# Designing a minibinder against cytidylate kinase

The target was a cytidylate kinase from Bacillota, and the binder was a 64-residue miniprotein.

Target sequence: MKHRILTISREFGSGGRTIGKKVAGQLGIPCYDRELIEKIAVESGFDPSYVQAAEESAPAGLLGAFSSNRAFGPTNEDRLWQAQRQVILDLAAQGPCVIVGRCADYILRDKADCLTAFIHADRAFRARRIVEVYGERDQAPEARIREKDKRRAAWHRFYTDEKWGDVKNYQICLDSGILGIDRCAELLRMLY

Starting binder: DDEVYKRARELMPDISESYAKLAKYIAENVGKMSPEELARALRRLEKMKLALEFLADIFDDEDD

Structure prediction before any mutation:
């Protein structure tokens, strides 16, 4: 049975996580953000039963991967991707929810009834917002934005071979810097 | 939750060491590697880098 899932991808500082939580609250459904997905994935990826099953089905270890051009078993980095992918699949199978980040739109393609959204805003808005939300840090807000967007784009490209933030890959793209957080949430709730 | 942070801290040095070993292997053997072998090795380095960034994100409270 396919459940209705809102997936939110977002530029750092655009308020995508805040929008996702607001929509989930209005709909009375759970919201799973990046932090929660990552923590569950690390926890489940090192469950003794999961580790044993992966090792039994996969012959090569880390040293074996260095000595050959073929990987014969899951490495720690392979386990992390597979674990977080499985977390997203499992969460979407439990019922309707909002999932923020981690390529959920790609992972759930043809697995759930998805509304896929990308939230963006101009860099100046995002720089001001992350200072308001997270405070001043040693690194300037523009650099924090640049680094985090770059990492999100790299992760997405590597695992999906698609361009993060390309309008053709999402059912709706919203400029939260112009529309505002509340209006973005209202629009997504209406489309859900 | 303490267990998640402990597991992340244990994984990061392991992956960092693997990255360094593979990077060294490539540097020493690039002249003997086919383009396909080199591409696979470089993709593996990138996967390790992405995994390290994934683990670092567990300690990062910024997500908006």
């Amino acid at each position: 049975m396919k459940h209705r899932i809102l997936t939110i991808s977002r530029e750092f500082g655009s308020g995508g996580r805040t929008i996702g939580k607001k929509v989930a609250g209005q709909l009375g459904i759970p919201c799973y953000d990046r932090e929660l997905i990552e923590k569950i994935a690390v926890e489940s990826g090192f469950d003794p039963s999961y580790v044993q099953a992966a090792e039994e089905s996969a012959p090569a270890g880390l040293l074996g991967a260095f000595s050959s051009n073929r990987a014969f078993g899951p490495t720690n980095e392979d386990r992390l991707w597979q674990a977080q992918r499985q977390v997203i699949l499992d969460l979407a199978a439990q019922g309707p929810c909002v999932i923020v980040g981690r390529c959920a739109d790609y992972i759930l393609r043809d697995k759930a009834d998805c509304l896929t959204a990308f939230i963006h805003a101009d860099r100046a808005f995002r720089a001001r917002r992350i200072v308001e939300v997270y405070g001043e840090r040693d690194q300037a807000p523009e650099a924090r934005i640049r680094e985090k967007d770059k990492r999100r784009a790299a992760w997405h490209r590597f695992y999906t071979d698609e361009k993060w933030g390309d309008v053709k890959n999402y059912q709706i793209c919203l400029d939260s810097g112009i529309l505002g957080i509340d209006r973005c949430a209202e629009l997504l709730r209406m489309l859900y | 939750d303490d267990e998640v942070y402990k597991r992340a801290r244990e994984l990061m040095p392991d992956i960092s060491e693997s990255y360094a070993k593979l990077a060294k292997y490539i540097a020493e053997n690039v002249g003997k590697m086919s383009p396909e072998e080199l591409a696979r090795a470089l993709r593996r380095l990138e996967k390790m880098k992405l995994a390290l960034e994934f683990l670092a994100d567990i300690f990062d409270d910024e997500d908006d």

The binder's first helix lay against target K39, V42, F46 and N76. Its second ran past target E77, L80, W155 and F158, and its acidic tail, D60 to D64, reached a cluster of target arginines and lysines.

All structures and effects here were computed, and none was confirmed by experiment. Each trial was compared with the parent sequence, the best design up to that point. Changed residues are always the binder's, and their contact partners the target's.

## Trial 1: I15Y

I15, in the first helix, rested on target N76. With tyrosine there, predicted affinity fell. Y15 hydrogen-bonded to the N76 backbone and reached E77, but binder L11 and D14 lost N76, suggesting that the larger ring displaced its neighbours.

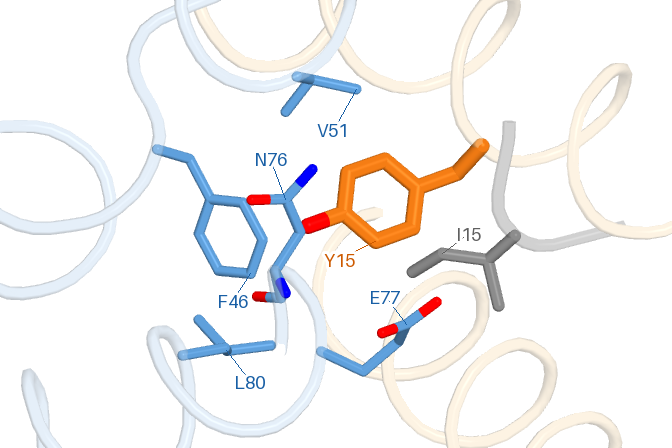
I15Y near target N76 and E77, with the old side chain gray, the new one orange and target residues blue. These views use one predicted model apiece and draw its polar contacts as dashes; the text goes by what most predictions agree on, which may be fewer bonds.

## Trial 2: D2E, R7I, R40A, K47M

D2 and R40 had no steady partners. R7 touched target V42, F46 and the E43 backbone, while K47 lay against E77 and F158 and paired with D78.

The variant was predicted to bind better and became the parent sequence. I7 kept V42 and F46, and M47 touched E77, D78 and F158. Nonpolar side chains may suit these partly hydrophobic patches, though no change was tested alone.

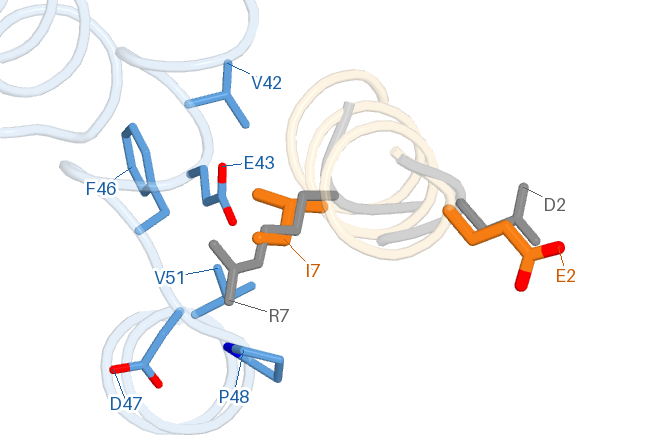
R7I and D2E, with target V42, E43 and F46.

## Trial 3: L22N

L22 touched target A65. Asparagine left predicted affinity essentially unchanged, and the parent sequence stayed. N22 only grazed F66, so this position probably contributed little.

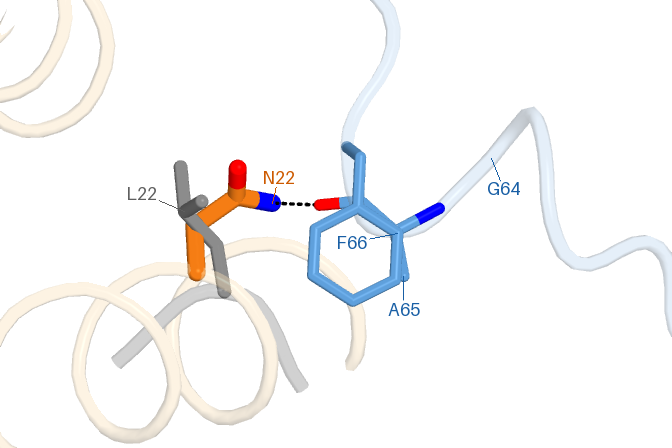
L22N beside target G64, A65 and F66.

## Trial 4: I7T, D14N, D60Q, D63S

I7 sat on target V42 and F46, and D14 brushed N76. In the tail, D60 formed a salt bridge with K148, and D63 with R10, R34 and R152.

This design was expected to be a much weaker binder, and it could not be placed reliably on the target. Removing two negative charges from a basic site was a plausible cause.

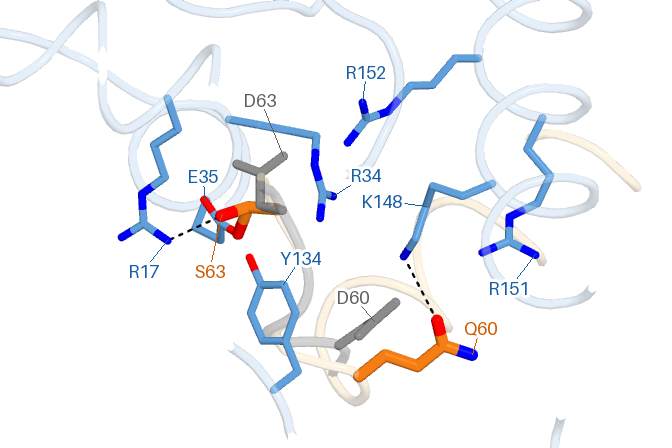
D63S and D60Q, with target R34, K148 and R152.

## Trial 5: D14Y, L50F, D63Y, D64N

D14 lay at the edge of target N76, and L50 nestled against A154, W155 and F158. D63 held its three arginines, while D64 paired with R129.

Predicted affinity fell sharply, and the binding arrangement was uncertain. The tail again lost two charges, although crowding at position 50 could also have mattered.

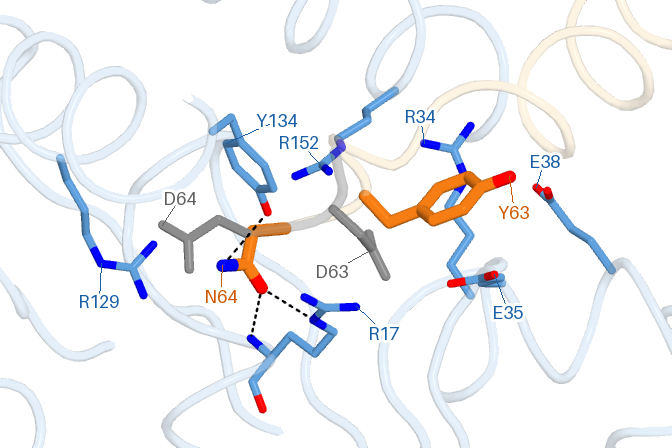
D64N and D63Y, with target R34, R129 and R152.

## Trial 6: K21E, L22N, M48Q

K21 had no lasting partner, L22 touched target A65, and M48 lay on E77.

Together the changes were predicted to improve binding, and all were carried forward. E21 skimmed A65, N22 made no steady contact, and Q48 stayed on E77. L22N alone had been neutral, which pointed toward the other two, but the contacts did not explain the gain.

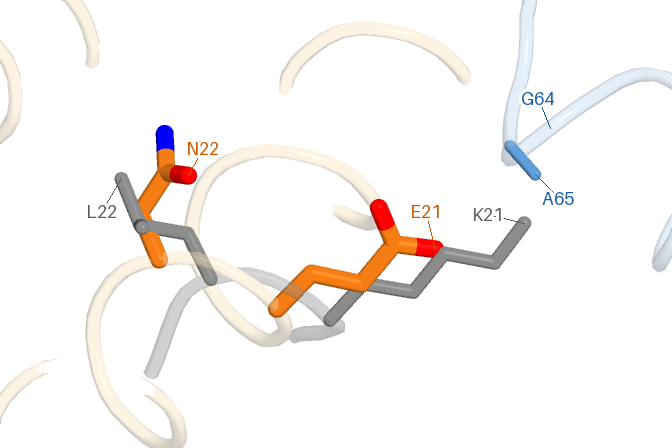
L22N and K21E near target G64 and A65.

## Trial 7: L11R, R43K, M47K

L11 contacted target F46, Y50 and N76. R43 touched F158, and M47 spanned E77, D78, F158 and Y159.

The result was expected to be a weaker binder. K43 kept F158, and R11 and K47 formed salt bridges with E55 and D78, but they gave up Y50, N76 and Y159. The ion pairs apparently did not repay the lost packing.

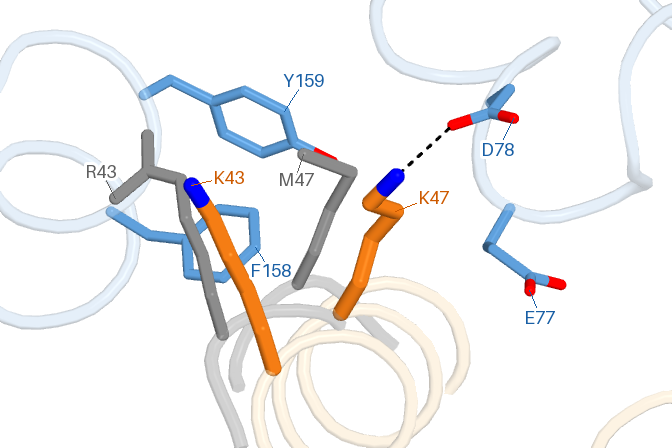
M47K and R43K, with target E77, D78, F158 and Y159.

## Trial 8: A51F

A51, in the second helix, touched target E77. With phenylalanine, the design was predicted to bind far worse. F51 added L80, but binder Y5 lost K39 and binder I15 lost N76. The ring was probably too bulky and shifted the first helix.

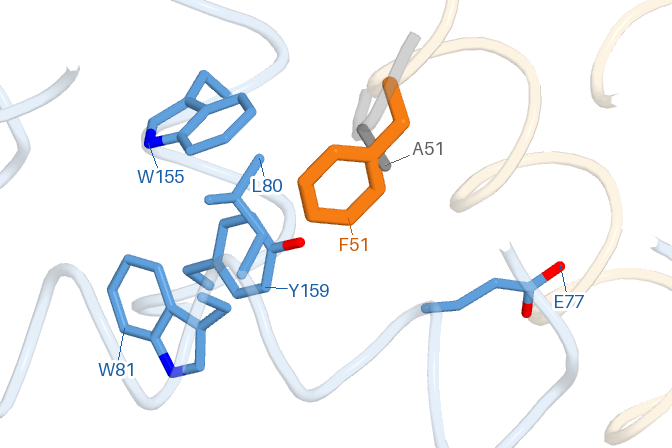
A51F among target E77, L80 and W81.

## Trial 9: L11E, R44I, L50V

L11 lay on target F46, Y50 and N76, R44 paired with E77, and L50 met A154, W155 and F158.

Predicted affinity dropped steeply, and no dependable complex emerged. A charge beside aromatic rings, a lost salt bridge and a shorter hydrophobic side chain could each have contributed.

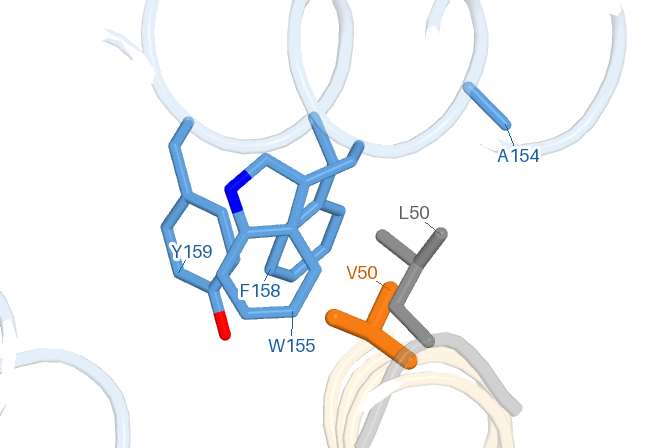
L50V facing target A154, W155 and F158.

## Trial 10: V4E, L11Y, L55I

V4 rested on target K39, V42 and E43, L11 on F46, Y50 and N76, and L55 on L80.

A much weaker binder was predicted. I55 kept L80 and Y11 traded Y50 for L80, while E4 lost all steady contact, perhaps repelled by E43. Binder D64 also lost backbone hydrogen bonds to G15 and G16.

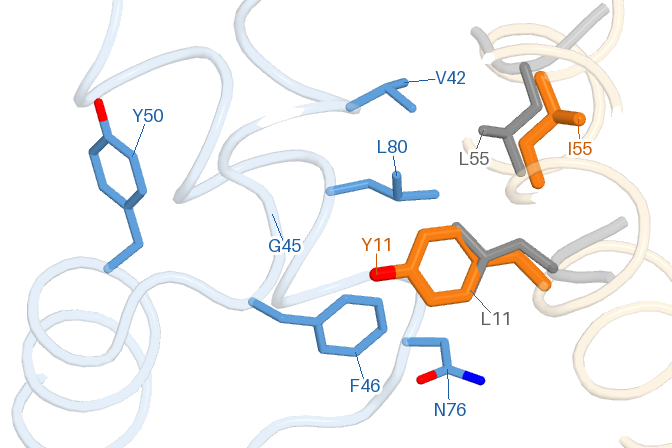
L11Y and L55I, with target F46, Y50, N76 and L80.

## Trial 11: K6F, L55V, D57S, D60H

K6 had no regular partner, and L55 touched target L80. The backbones of D57 and D60 hydrogen-bonded to R34; D57 also sat near acidic E38, and D60 paired with K148.

The variant was predicted to bind much worse, with its position left in doubt. Any relief from repulsion at E38 may have been outweighed by losing acids near basic residues.

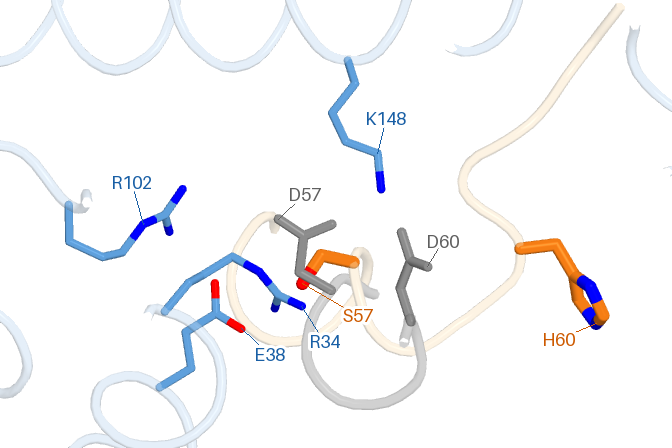
D57S and D60H laid onto the parent's pose, with target R34, E38, R102 and K148.

## Trial 12: A51S

A51 still touched target E77. With serine, predicted affinity rose, and this became the parent sequence. S51 hydrogen-bonded to W81, and binder M47 and L50 now packed against that ring too. A small hydroxyl seemed to supply a polar partner where phenylalanine had been too large.

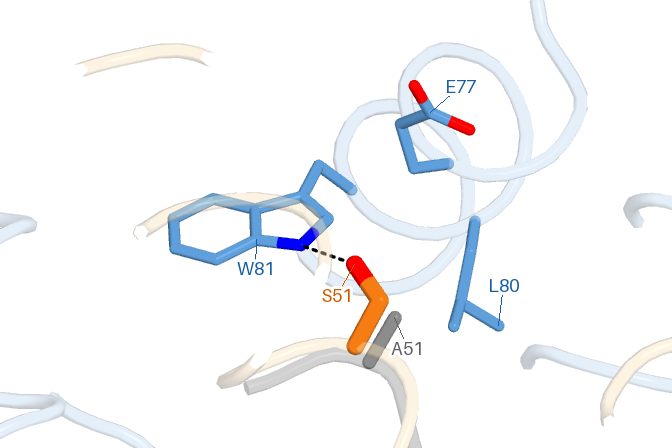
A51S beside target E77, L80 and W81.

## Trial 13: E10I, D14Y, R44T

E10 lay on target Y50 and A54, and D14 hydrogen-bonded to Y50. R44 bonded to T75 and paired with E77 and D78.

This combination was expected to bind more weakly. I10 and Y14 found new contacts, including V51 and N69 respectively, but T44 only skirted the loop around T75. Losing the arginine's salt bridges may have outweighed those additions.

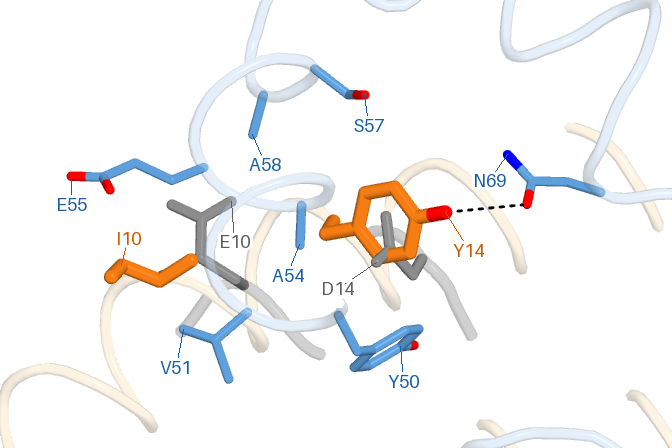
D14Y and E10I, with target Y50, V51, A54 and N69.

## Trial 14: I7V, L50F, F54L, E62R

I7 touched target V42, F46 and V51, and L50 met W81, A154, W155 and F158. F54 sat among E38, L80, Q84, R102 and W155, while E62 paired with R137 and R144.

Predicted affinity fell a long way, and the placement was unreliable. Putting arginine among arginines was one likely cost, and resizing three packed side chains another.

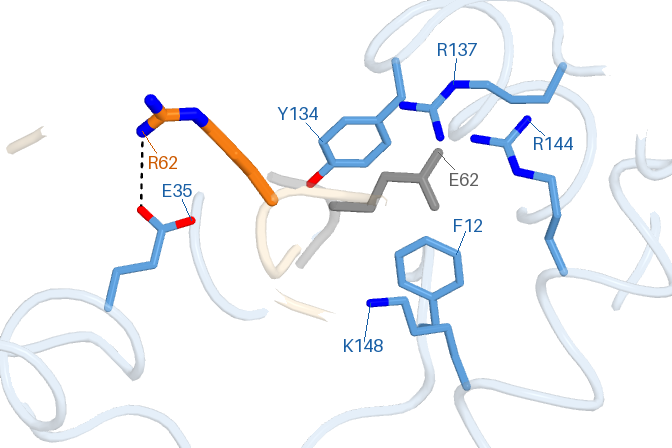
E62R near target R137, R144 and K148.

## Trial 15: E53V, D60L, D63E

E53 lay against target R151, D60 paired with K148, and D63 with R10, R34 and R152.

The design was expected to be a far weaker binder. V53 kept R151, but L60 hardly reached R34 or K148. E63 retained salt bridges to R10 and R34 and lost the one to R152, hinting that length mattered as well as charge.

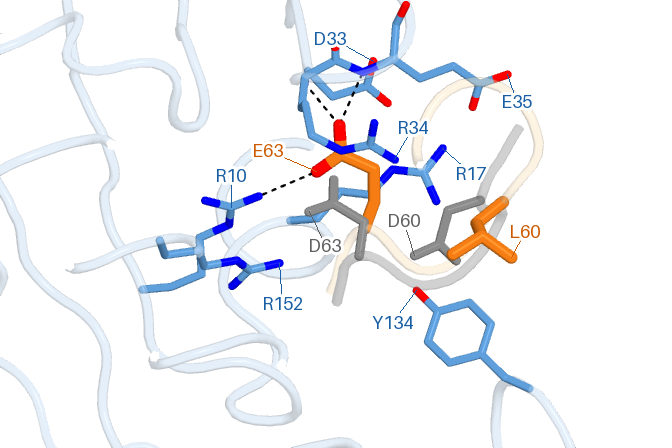
D63E and D60L, with target R10, R34 and R152.

## Trial 16: I15V, F54W, E62K, D64E

I15 touched target N76 and E77, F54 occupied its pocket by L80 and W155, and E62 paired with R137 and R144. D64 paired with R129 and hydrogen-bonded along G13 to T18.

Much worse binding was predicted, with no trustworthy arrangement. The reversed charge at position 62 or the larger side chains at 54 and 64 might have been responsible.

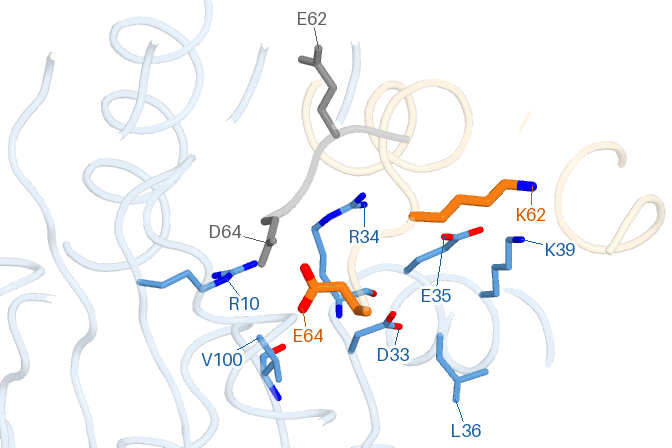
D64E and E62K laid onto the parent's pose, with target R10, D33, R34 and K39.

## Trial 17: E10Q, D14S, I58R

E10 and D14 both contacted target Y50, and I58 packed against E38, K39 and V42.

Predicted affinity fell greatly, and the complex could not be modelled with confidence. Arginine may have fitted poorly between V42 and positively charged K39, though it was not tested separately.

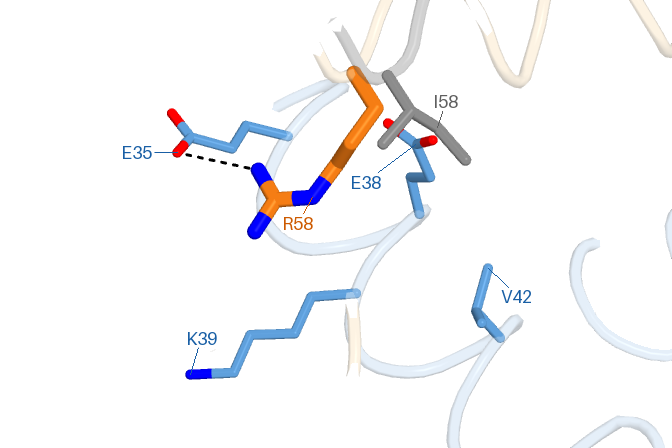
I58R near target E38, K39 and V42.

## What the target wants from a binder

The best design came from trial 12 and carried D2E, R7I, K21E, L22N, R40A, K47M, M48Q and A51S. Its interface was modelled confidently, and it was predicted to bind far better than the starting design.

Final binder: DEEVYKIARELMPDISESYAENAKYIAENVGKMSPEELAAALRRLEMQKLSLEFLADIFDDEDD

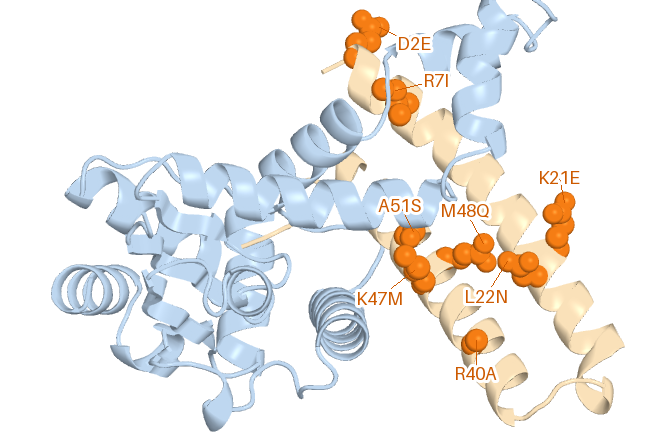
The final complex, with the target pale blue, the binder pale orange and the changed side chains as orange spheres.

The predictions favored an acidic tail facing the target's basic cluster: binder D60 at K148, E62 at R137 and R144, D63 at R10, R34 and R152, and D64 at R129. Every variant that altered the tail fared much worse, although each carried other changes too.

Along the helices, they favored nonpolar packing: binder V4, I7, L11 and I58 on the target surface around V42 and F46, and binder M47, L50 and F54 around target W81, W155 and F158. Binder R44 complemented target E77 and D78. The clearest single lesson was position 51, where a small hydroxyl could reach target W81.

The predictions argued against large aromatic rings at binder positions 15 and 51. Less certainly, they argued against charges at 4, 11 and 58, and against neutralizing or reversing the charges of the tail.